# Mutating a nanobody against a PilZ domain

A surface that mixes charged and hydrophobic groups poses a difficult chemical problem: a binder must cover the nonpolar side chains while compensating any charge that it removes from water. The site studied here, on a PilZ domain-containing protein from Gammaproteobacteria, placed arginines and aspartates among leucines and a tryptophan. All structures and changes in binding described below were predicted by computation, and none was measured.

Target sequence: MKDQRQFLRKALHCTVSIFDENQKSVGVMADYSDTGIMIASYQAIAVNQTFHFSMIDLPGNSGTKRSGRIEVQSAWCDKINTTQFGTGFRLLKADDSAKQMFQSYDAAQ

Starting nanobody: DVQLQASGGGSVQAGGSLRLSCVASQNIDRFVGLGWYRQVPGSQRERVALISAIEIKYAGSVEGRFTISRDNAKNSIYLQMNNLKPEDSAVYYCFADFRRMYWGQGTQVTVSS

Backbone model:
């Protein structure tokens, strides 16, 4: 049995939706790592640009959604299936809520 | 695909120094992150040093003794290891976070008392 902690890229066990500064949906977080995140989206995202996103999830059946803000820089963007693109982002900033959200994702691994 | 080639391991007495190098097969400008892990047989890989967009992080056990750096023009990352201790003996792997995670082949570091 492989040790899951050798995984540098980590899956999410809840849906984490990503919105831009105008509250428009960008996509969903597909995975994350110590250095950044990957977002799956229906539209390509320009690379080498800085974005300010909100992360929103609804962990479990708590009835309380969480929201955190992140500043990210796109590094690469590729098609990942017939309808979606995957974009890798460097994480530049995360507010306290986003940090707590990431910490909870680590604990659920 | 990205290939990473690590070198610079070897045997050294406690208190000595080694410099590890890792050359990538393509430009590292677009990597999301990069760094070094190490592994002692029978244990999990542990993070030694990490370059992210905002900071460089070190394991507490190596802070002040190890320095990670990068040279984008040479598509290379380095780990300068000073004041080596027997507990630093391990296989050292460079890694790159890009479209997927990429790992170099390990390079053995052995530190004698």
């Amino acid at each position: 049995m492989k040790d899951q902690r050798q995984f540098l890229r980590k899956a999410l066990h809840c849906t984490v939706s990503i919105f831009d500064e105008n509250q428009k949906s960008v996509g969903v977080m597909a995975d994350y790592s110590d250095t950044g995140i990957m977002i799956a989206s229906y539209q390509a995202i320009a690379v080498n640009q800085t974005f300010h996103f909100s992360m929103i999830d609804l962990p479990g059946n708590s009835g309380t959604k969480r929201s955190g803000r992140i500043e990210v820089q796109s590094a690469w963007c590729d098609k990942i299936n017939t309808t979606q693109f995957g974009t890798g982002f460097r994480l530049l900033k995360a507010d306290d809520s986003a940090k707590q959200m990431f910490q909870s994702y680590d604990a659920a691994q | 695909d990205v290939q990473l080639q690590a070198s610079g391991g070897g045997s050294v007495q406690a208190g000595g120094s080694l410099r590890l190098s890792c050359v990538a097969s393509q430009n590292i400008d677009r990597f999301v992150g990069l760094g070094w892990y190490r592994q002692v047989p029978g244990s999990q890989r542990e993070r030694v040093a990490l370059i992210s967009a905002i900071e460089i992080k070190y394991a507490g056990s190596v802070e002040g003794r190890f320095t990670i750096s990068r040279d984008n023009a040479k598509n290379s990352i380095y780990l300068q290891m000073n004041n080596l201790k027997p507990e630093d003996s391990a296989v050292y792997y460079c890694f790159a976070d890009f479209r997927r995670m990429y790992w170099g082949q390990g390079t053995q570091v052995t530190v004698s008392s």

Residues are numbered sequentially along each chain, without an antibody numbering scheme. In the starting model, the nanobody's CDR1 and CDR2 loops lay against target Thr35, Arg90 and Leu92. CDR3 met target Arg9, Trp76 and Asp78, and joined framework residues in covering the target's helical Leu8. Each step mutated the parent, meaning the best design so far, and was compared with it. Mutated positions always belong to the nanobody.

## Arginine 99 to phenylalanine

Changing arginine 99 to phenylalanine in CDR3 was predicted to weaken binding greatly. Arg99 had packed against target Trp76 and Asp78, forming a salt bridge with the latter, while its backbone hydrogen-bonded to target Arg9. The variant could not be placed reliably on the target. A phenyl ring offers nothing to a carboxylate, so the missing charge was a likely cause.

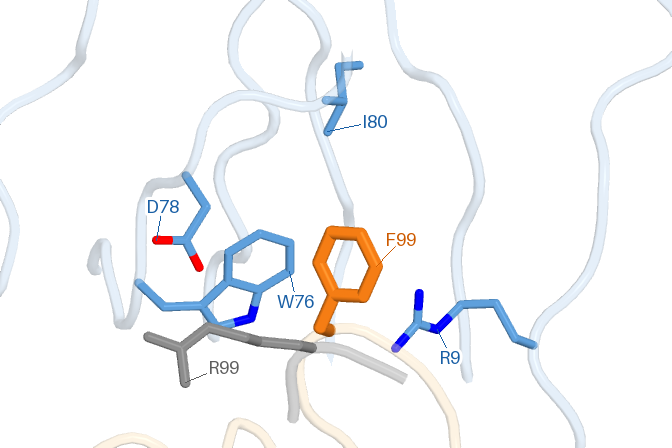
Arginine 99 to phenylalanine near target Arg9, Trp76, Asp78 and Ile80, with the old side chain in gray, the new one in orange and target residues in blue. These views use one predicted model apiece and draw its polar contacts as dashes; the text counts only contacts that most of the models share.

## Phenylalanine 98 to leucine

With phenylalanine 98 changed to leucine, predicted affinity decreased sharply. This CDR3 residue had rested against target Trp76 and made backbone hydrogen bonds to both Trp76 and Arg9. No dependable model of the mutant complex emerged. Leucine is hydrophobic too, which suggested that the size or flat face of the ring mattered.

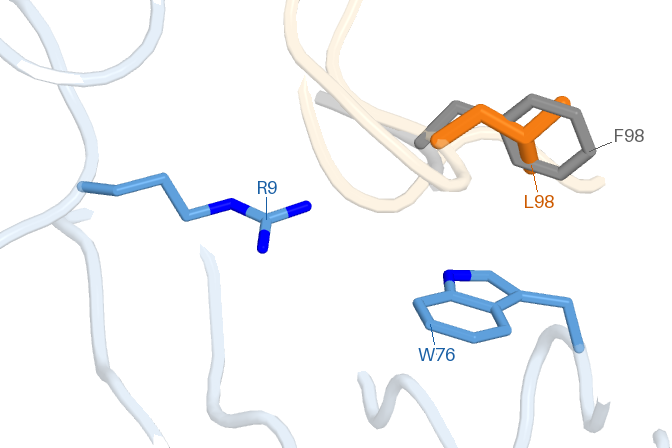
Phenylalanine 98 to leucine, with target Arg9 and Trp76.

## Isoleucine 54 to threonine

The mutation of isoleucine 54 to threonine, in CDR2, was predicted to strengthen binding. Ile54 had packed against target Leu92, whereas Thr54 made no persistent contact. Nearby, nanobody Ser52 gained a hydrogen bond to the backbone of target Thr35. The smaller, more polar residue may have let the loop settle differently. This variant became the parent.

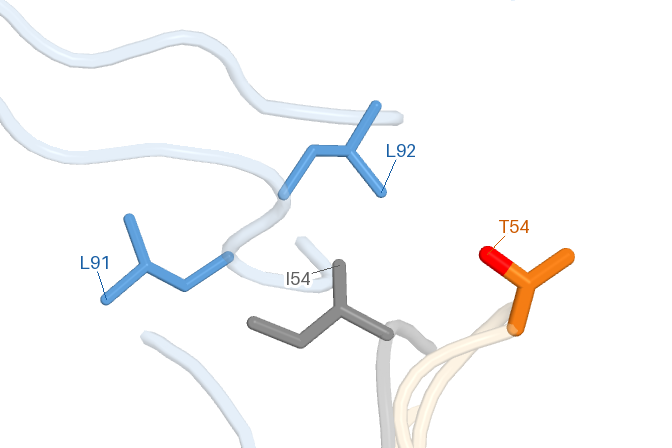
Isoleucine 54 to threonine, with target Leu91 and Leu92.

## Phenylalanine 31 to serine and phenylalanine 95 to glutamine

Mutating phenylalanine 31 to serine in CDR1 and phenylalanine 95 to glutamine in CDR3 was expected to hurt binding badly. Position 31 kept its backbone hydrogen bond to target Arg90, and neither residue at 95 touched the target consistently. Nanobody Thr54 reached target Leu92, but hydrogen bonds from nanobody Tyr37 to target Asp34 and from Ser52 to Thr35 disappeared. Either ring might have supported the loops, although the direct contacts did not explain the loss.

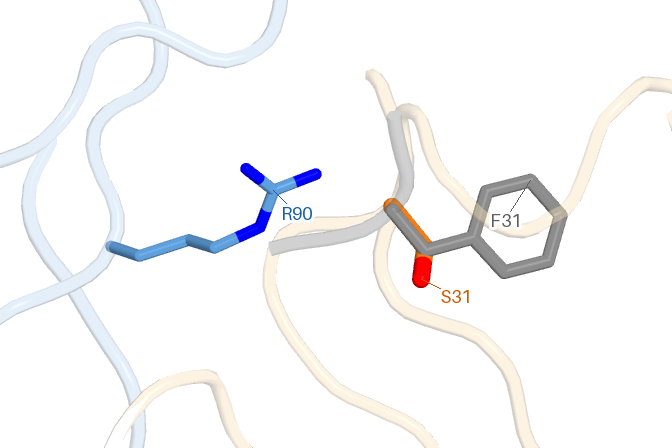
Phenylalanine 31 to serine, with target Arg90.

## Arginine 100 to lysine

Exchanging arginine 100 for lysine left predicted affinity essentially unchanged. Both side chains only grazed target Arg9, and nanobody Arg30 picked up a contact with target Ala75. This CDR3 position seemed peripheral enough to accept either positive residue. The parent was retained.

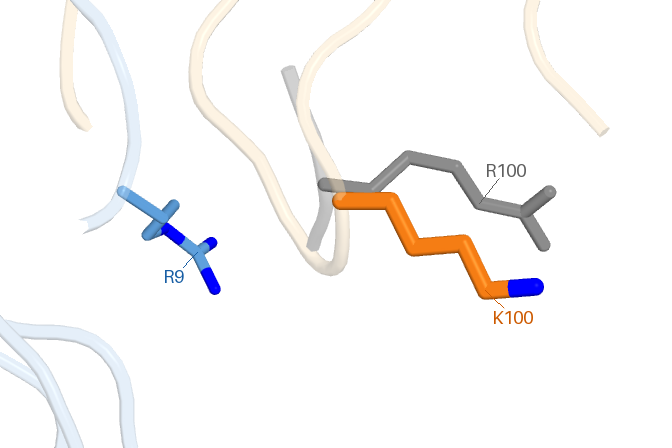
Arginine 100 to lysine, with target Arg9.

## Leucine 50 to glutamate and arginine 99 to alanine

A variant combining leucine 50 to glutamate with arginine 99 to alanine was predicted to bind far more weakly, and its position on the target was uncertain. Leu50, in CDR2, had brushed target Asp34, which a glutamate might repel. Alanine could neither cover target Trp76 nor pair with Asp78 as Arg99 had. The two effects could not be separated.

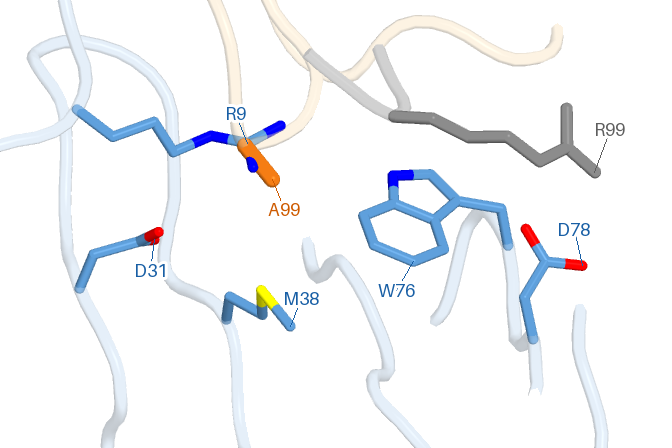
Arginine 99 to alanine, overlaid on the parent's pose, with target Arg9, Asp31, Met38, Trp76 and Asp78.

## Phenylalanine 98 to glycine

Changing phenylalanine 98 to glycine caused a large decrease in predicted affinity. The backbone hydrogen bonds to target Arg9 and Trp76 survived, but the packing against Trp76 was gone. The nanobody shifted, gaining contacts with target Leu92 and Lys79 while losing its hydrogen bonds to Asp34 and the Thr35 backbone. As with leucine, the result pointed to the aromatic side chain itself.

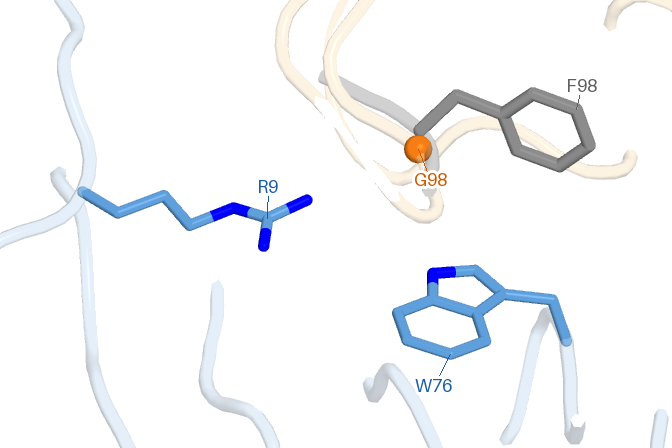
Phenylalanine 98 to glycine, with target Arg9 and Trp76.

## Isoleucine 51 to leucine and phenylalanine 95 to arginine

Together, isoleucine 51 to leucine in CDR2 and phenylalanine 95 to arginine were expected neither to help nor to hurt. Position 51 lost a marginal contact with target Thr35, while Arg95 formed a new salt bridge with target Asp34. However, nanobody Asp97 now lay close to that same negative charge, and the Tyr37 and Ser52 hydrogen bonds were lost. Gains and losses may have cancelled, and neither mutation was kept.

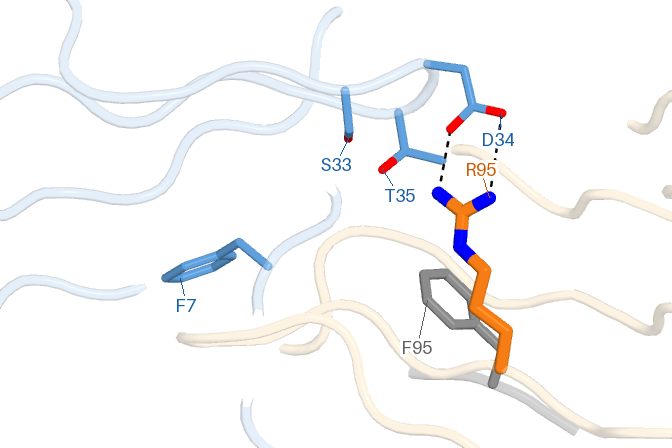
Phenylalanine 95 to arginine, with target Phe7, Ser33, Asp34 and Thr35.

## Glycine 33 to alanine and phenylalanine 98 to leucine

Pairing glycine 33 to alanine with phenylalanine 98 to leucine was predicted to weaken binding severely, and gave no trustworthy arrangement of the complex. Gly33, in CDR1, had only skimmed target Thr35. Because replacing the ring on target Trp76 with leucine had been similarly damaging alone, little could be inferred about the alanine.

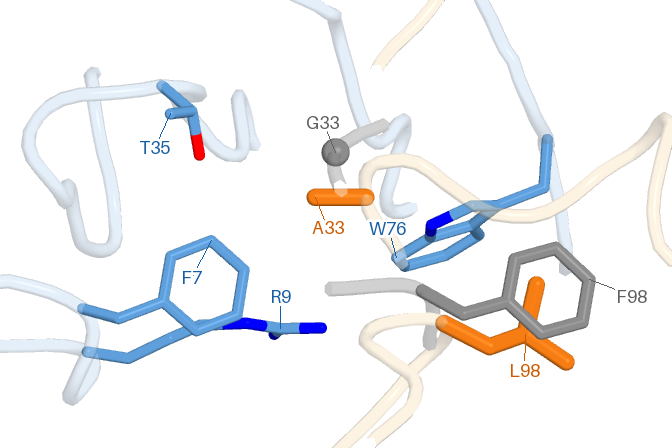
Glycine 33 to alanine and phenylalanine 98 to leucine, with target Phe7, Arg9, Thr35 and Trp76.

## Arginine 99 to leucine

Predicted affinity fell steeply when arginine 99 was changed to leucine. The variant had no well-defined placement. Leucine might in principle have covered part of target Trp76, but, like phenylalanine, it could not replace the salt bridge to Asp78. Hydrophobic bulk alone appeared insufficient.

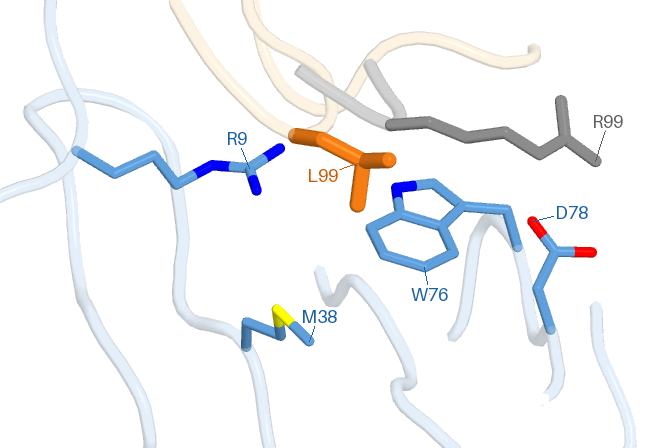
Arginine 99 to leucine, overlaid on the parent's pose, with target Arg9, Met38, Trp76 and Asp78.

## Alanine 53 to valine and arginine 99 to histidine

The nanobody carrying alanine 53 to valine and arginine 99 to histidine was predicted to bind more weakly. Position 53, in CDR2, still packed against target Arg90. His99 stayed on target Trp76, bonded through its backbone to Arg9, and offered Asp78 a hydrogen bond in place of the salt bridge. Nanobody Arg30 paired with Asp78, but Ser52 left Thr35 and Phe98 lost its backbone bond to Trp76. Keeping polar partners for Asp78 may explain why the decline was milder than with nonpolar residues at 99.

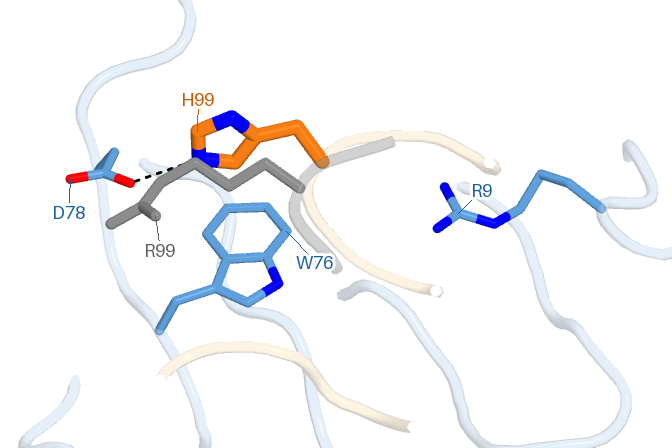
Arginine 99 to histidine, with target Arg9, Trp76 and Asp78.

## Leucine 50 to arginine and aspartate 97 to serine

Introducing leucine 50 to arginine with aspartate 97 to serine was expected to hurt binding considerably. Asp97, in CDR3, had formed a salt bridge with target Arg9 and hydrogen bonds with target Ser33 and Thr35. Serine is shorter and uncharged, so it plausibly disrupted this network. With the complex unresolved, the effect of an arginine near target Asp34 remained unknown.

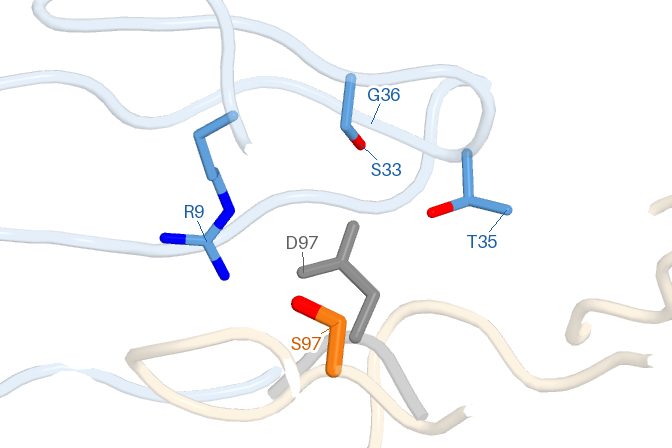
Aspartate 97 to serine, overlaid on the parent's pose, with target Arg9, Ser33, Thr35 and Gly36.

## Serine 52 to glycine and methionine 101 to isoleucine

Predicted affinity increased with serine 52 changed to glycine and methionine 101 to isoleucine. In CDR2, Gly52 gave up the hydrogen bond and most of the contact with target Thr35. In CDR3, Ile101 kept methionine's packing against target Leu8 but not Arg9.

The nanobody shifted: its Val32 traded packing on target Thr35 and Gly88 for a backbone hydrogen bond to Thr35, and Tyr37 lost its bond to Asp34. Thr54 now packed against target Leu92 and hydrogen-bonded to its backbone. The new fit may have accounted for the gain, but neither mutation could be credited alone. Both passed into the new parent.

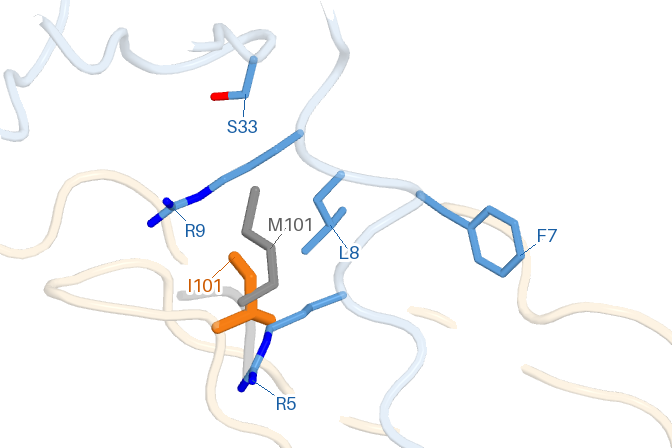
Methionine 101 to isoleucine, with target Arg5, Phe7, Leu8, Arg9 and Ser33.

## Arginine 30 to tyrosine and glycine 52 to tryptophan

The combination of arginine 30 to tyrosine and glycine 52 to tryptophan was predicted to weaken binding. Arg30, in CDR1, had packed against target Asn48, whereas Tyr30 only brushed Ala75, Trp76 and Arg90. Trp52 lay against target Thr35 and hydrogen-bonded to the Leu91 backbone. The nanobody moved, however, and although Asp97 bonded to target Ser33 and Thr35, the Val32 and Thr54 hydrogen bonds broke. The added contacts apparently did not repay those lost.

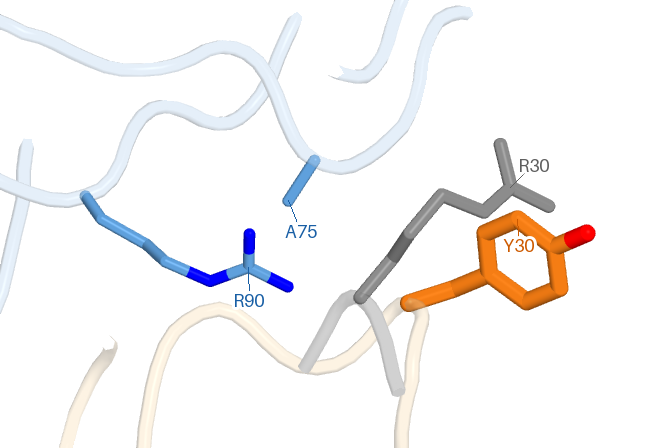
Arginine 30 to tyrosine, with the parent overlaid on the new pose and target Ala75 and Arg90 drawn.

## Aspartate 97 to tyrosine and phenylalanine 98 to methionine

With aspartate 97 changed to tyrosine and phenylalanine 98 to methionine, the nanobody was predicted to bind much more weakly. No credible pose was obtained. The pair removed both the charge that met target Arg9 and the ring that lay against target Ala75 and Trp76, and either loss might have sufficed.

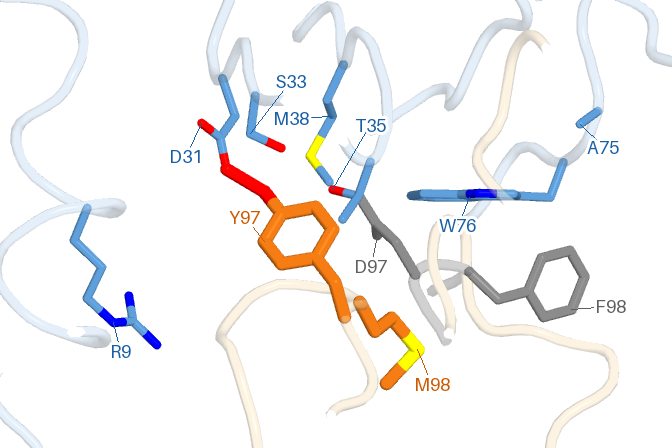
Aspartate 97 to tyrosine and phenylalanine 98 to methionine, with target Arg9, Asp31, Ser33, Thr35, Met38, Ala75 and Trp76.

## Arginine 30 to serine

Mutating arginine 30 to serine was expected to hurt binding. Like tyrosine, serine lost the contact with target Asn48 and only grazed Ala75, Trp76 and Arg90. The nanobody shifted and made some new contacts, but Val32 lost its bond to target Thr35 and Phe98 left Ala75. Arginine's long reach may have helped to hold the parent's orientation.

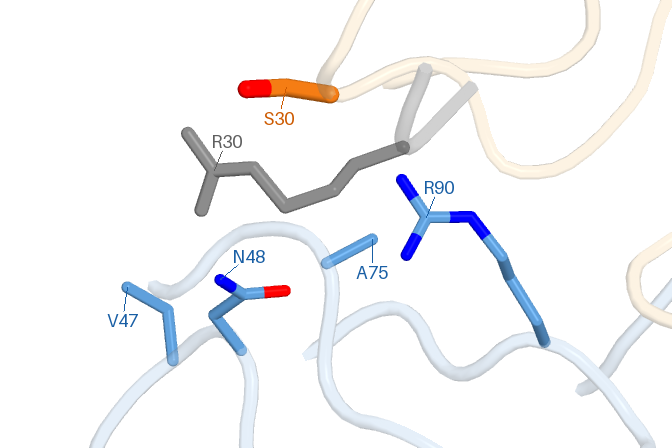
Arginine 30 to serine, with target Val47, Asn48, Ala75 and Arg90.

## The resulting design and the preferences of the site

The best design carried isoleucine 54 to threonine, serine 52 to glycine and methionine 101 to isoleucine. Its interface was modelled with confidence, and it was predicted to bind much more tightly than the starting nanobody.

Final nanobody: DVQLQASGGGSVQAGGSLRLSCVASQNIDRFVGLGWYRQVPGSQRERVALIGATEIKYAGSVEGRFTISRDNAKNSIYLQMNNLKPEDSAVYYCFADFRRIYWGQGTQVTVSS

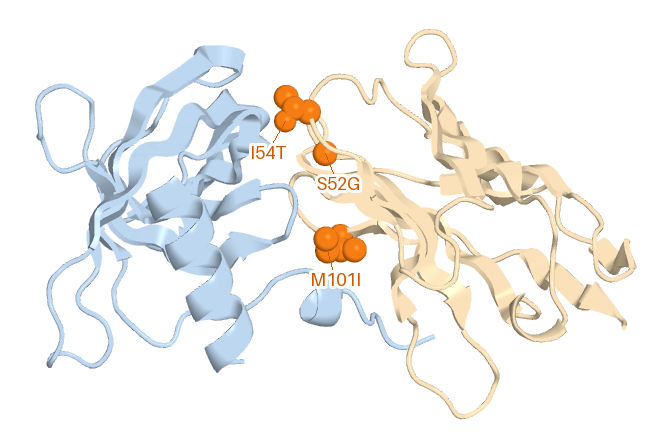
The final complex, with the target in pale blue, the nanobody in pale orange and side chains that differ from the start as orange spheres.

The predictions favored a CDR3 with an aromatic ring at 98 against target Trp76 and an arginine at 99 that both covered Trp76 and paired with Asp78. They also supported an aspartate at 97 facing target Arg9, although that position was never mutated alone. Hydrophobic nanobody residues Phe95, Ile101 and Trp103 covered target Leu8.

In CDR1, the models favored Arg30 reaching target Asn48, alongside backbone hydrogen bonds from positions 29 and 31 to target Arg90 and from 32 to Thr35. In CDR2 they favored a small polar threonine at 54 beside target Leu92, and glycine at 52 when accompanied by Ile101. They argued against nonpolar residues at 99, loss of the ring at 98, and removing the rings at 31 and 95 together. A new salt bridge or a larger side chain brought no predicted benefit where it came at the cost of existing hydrogen bonds.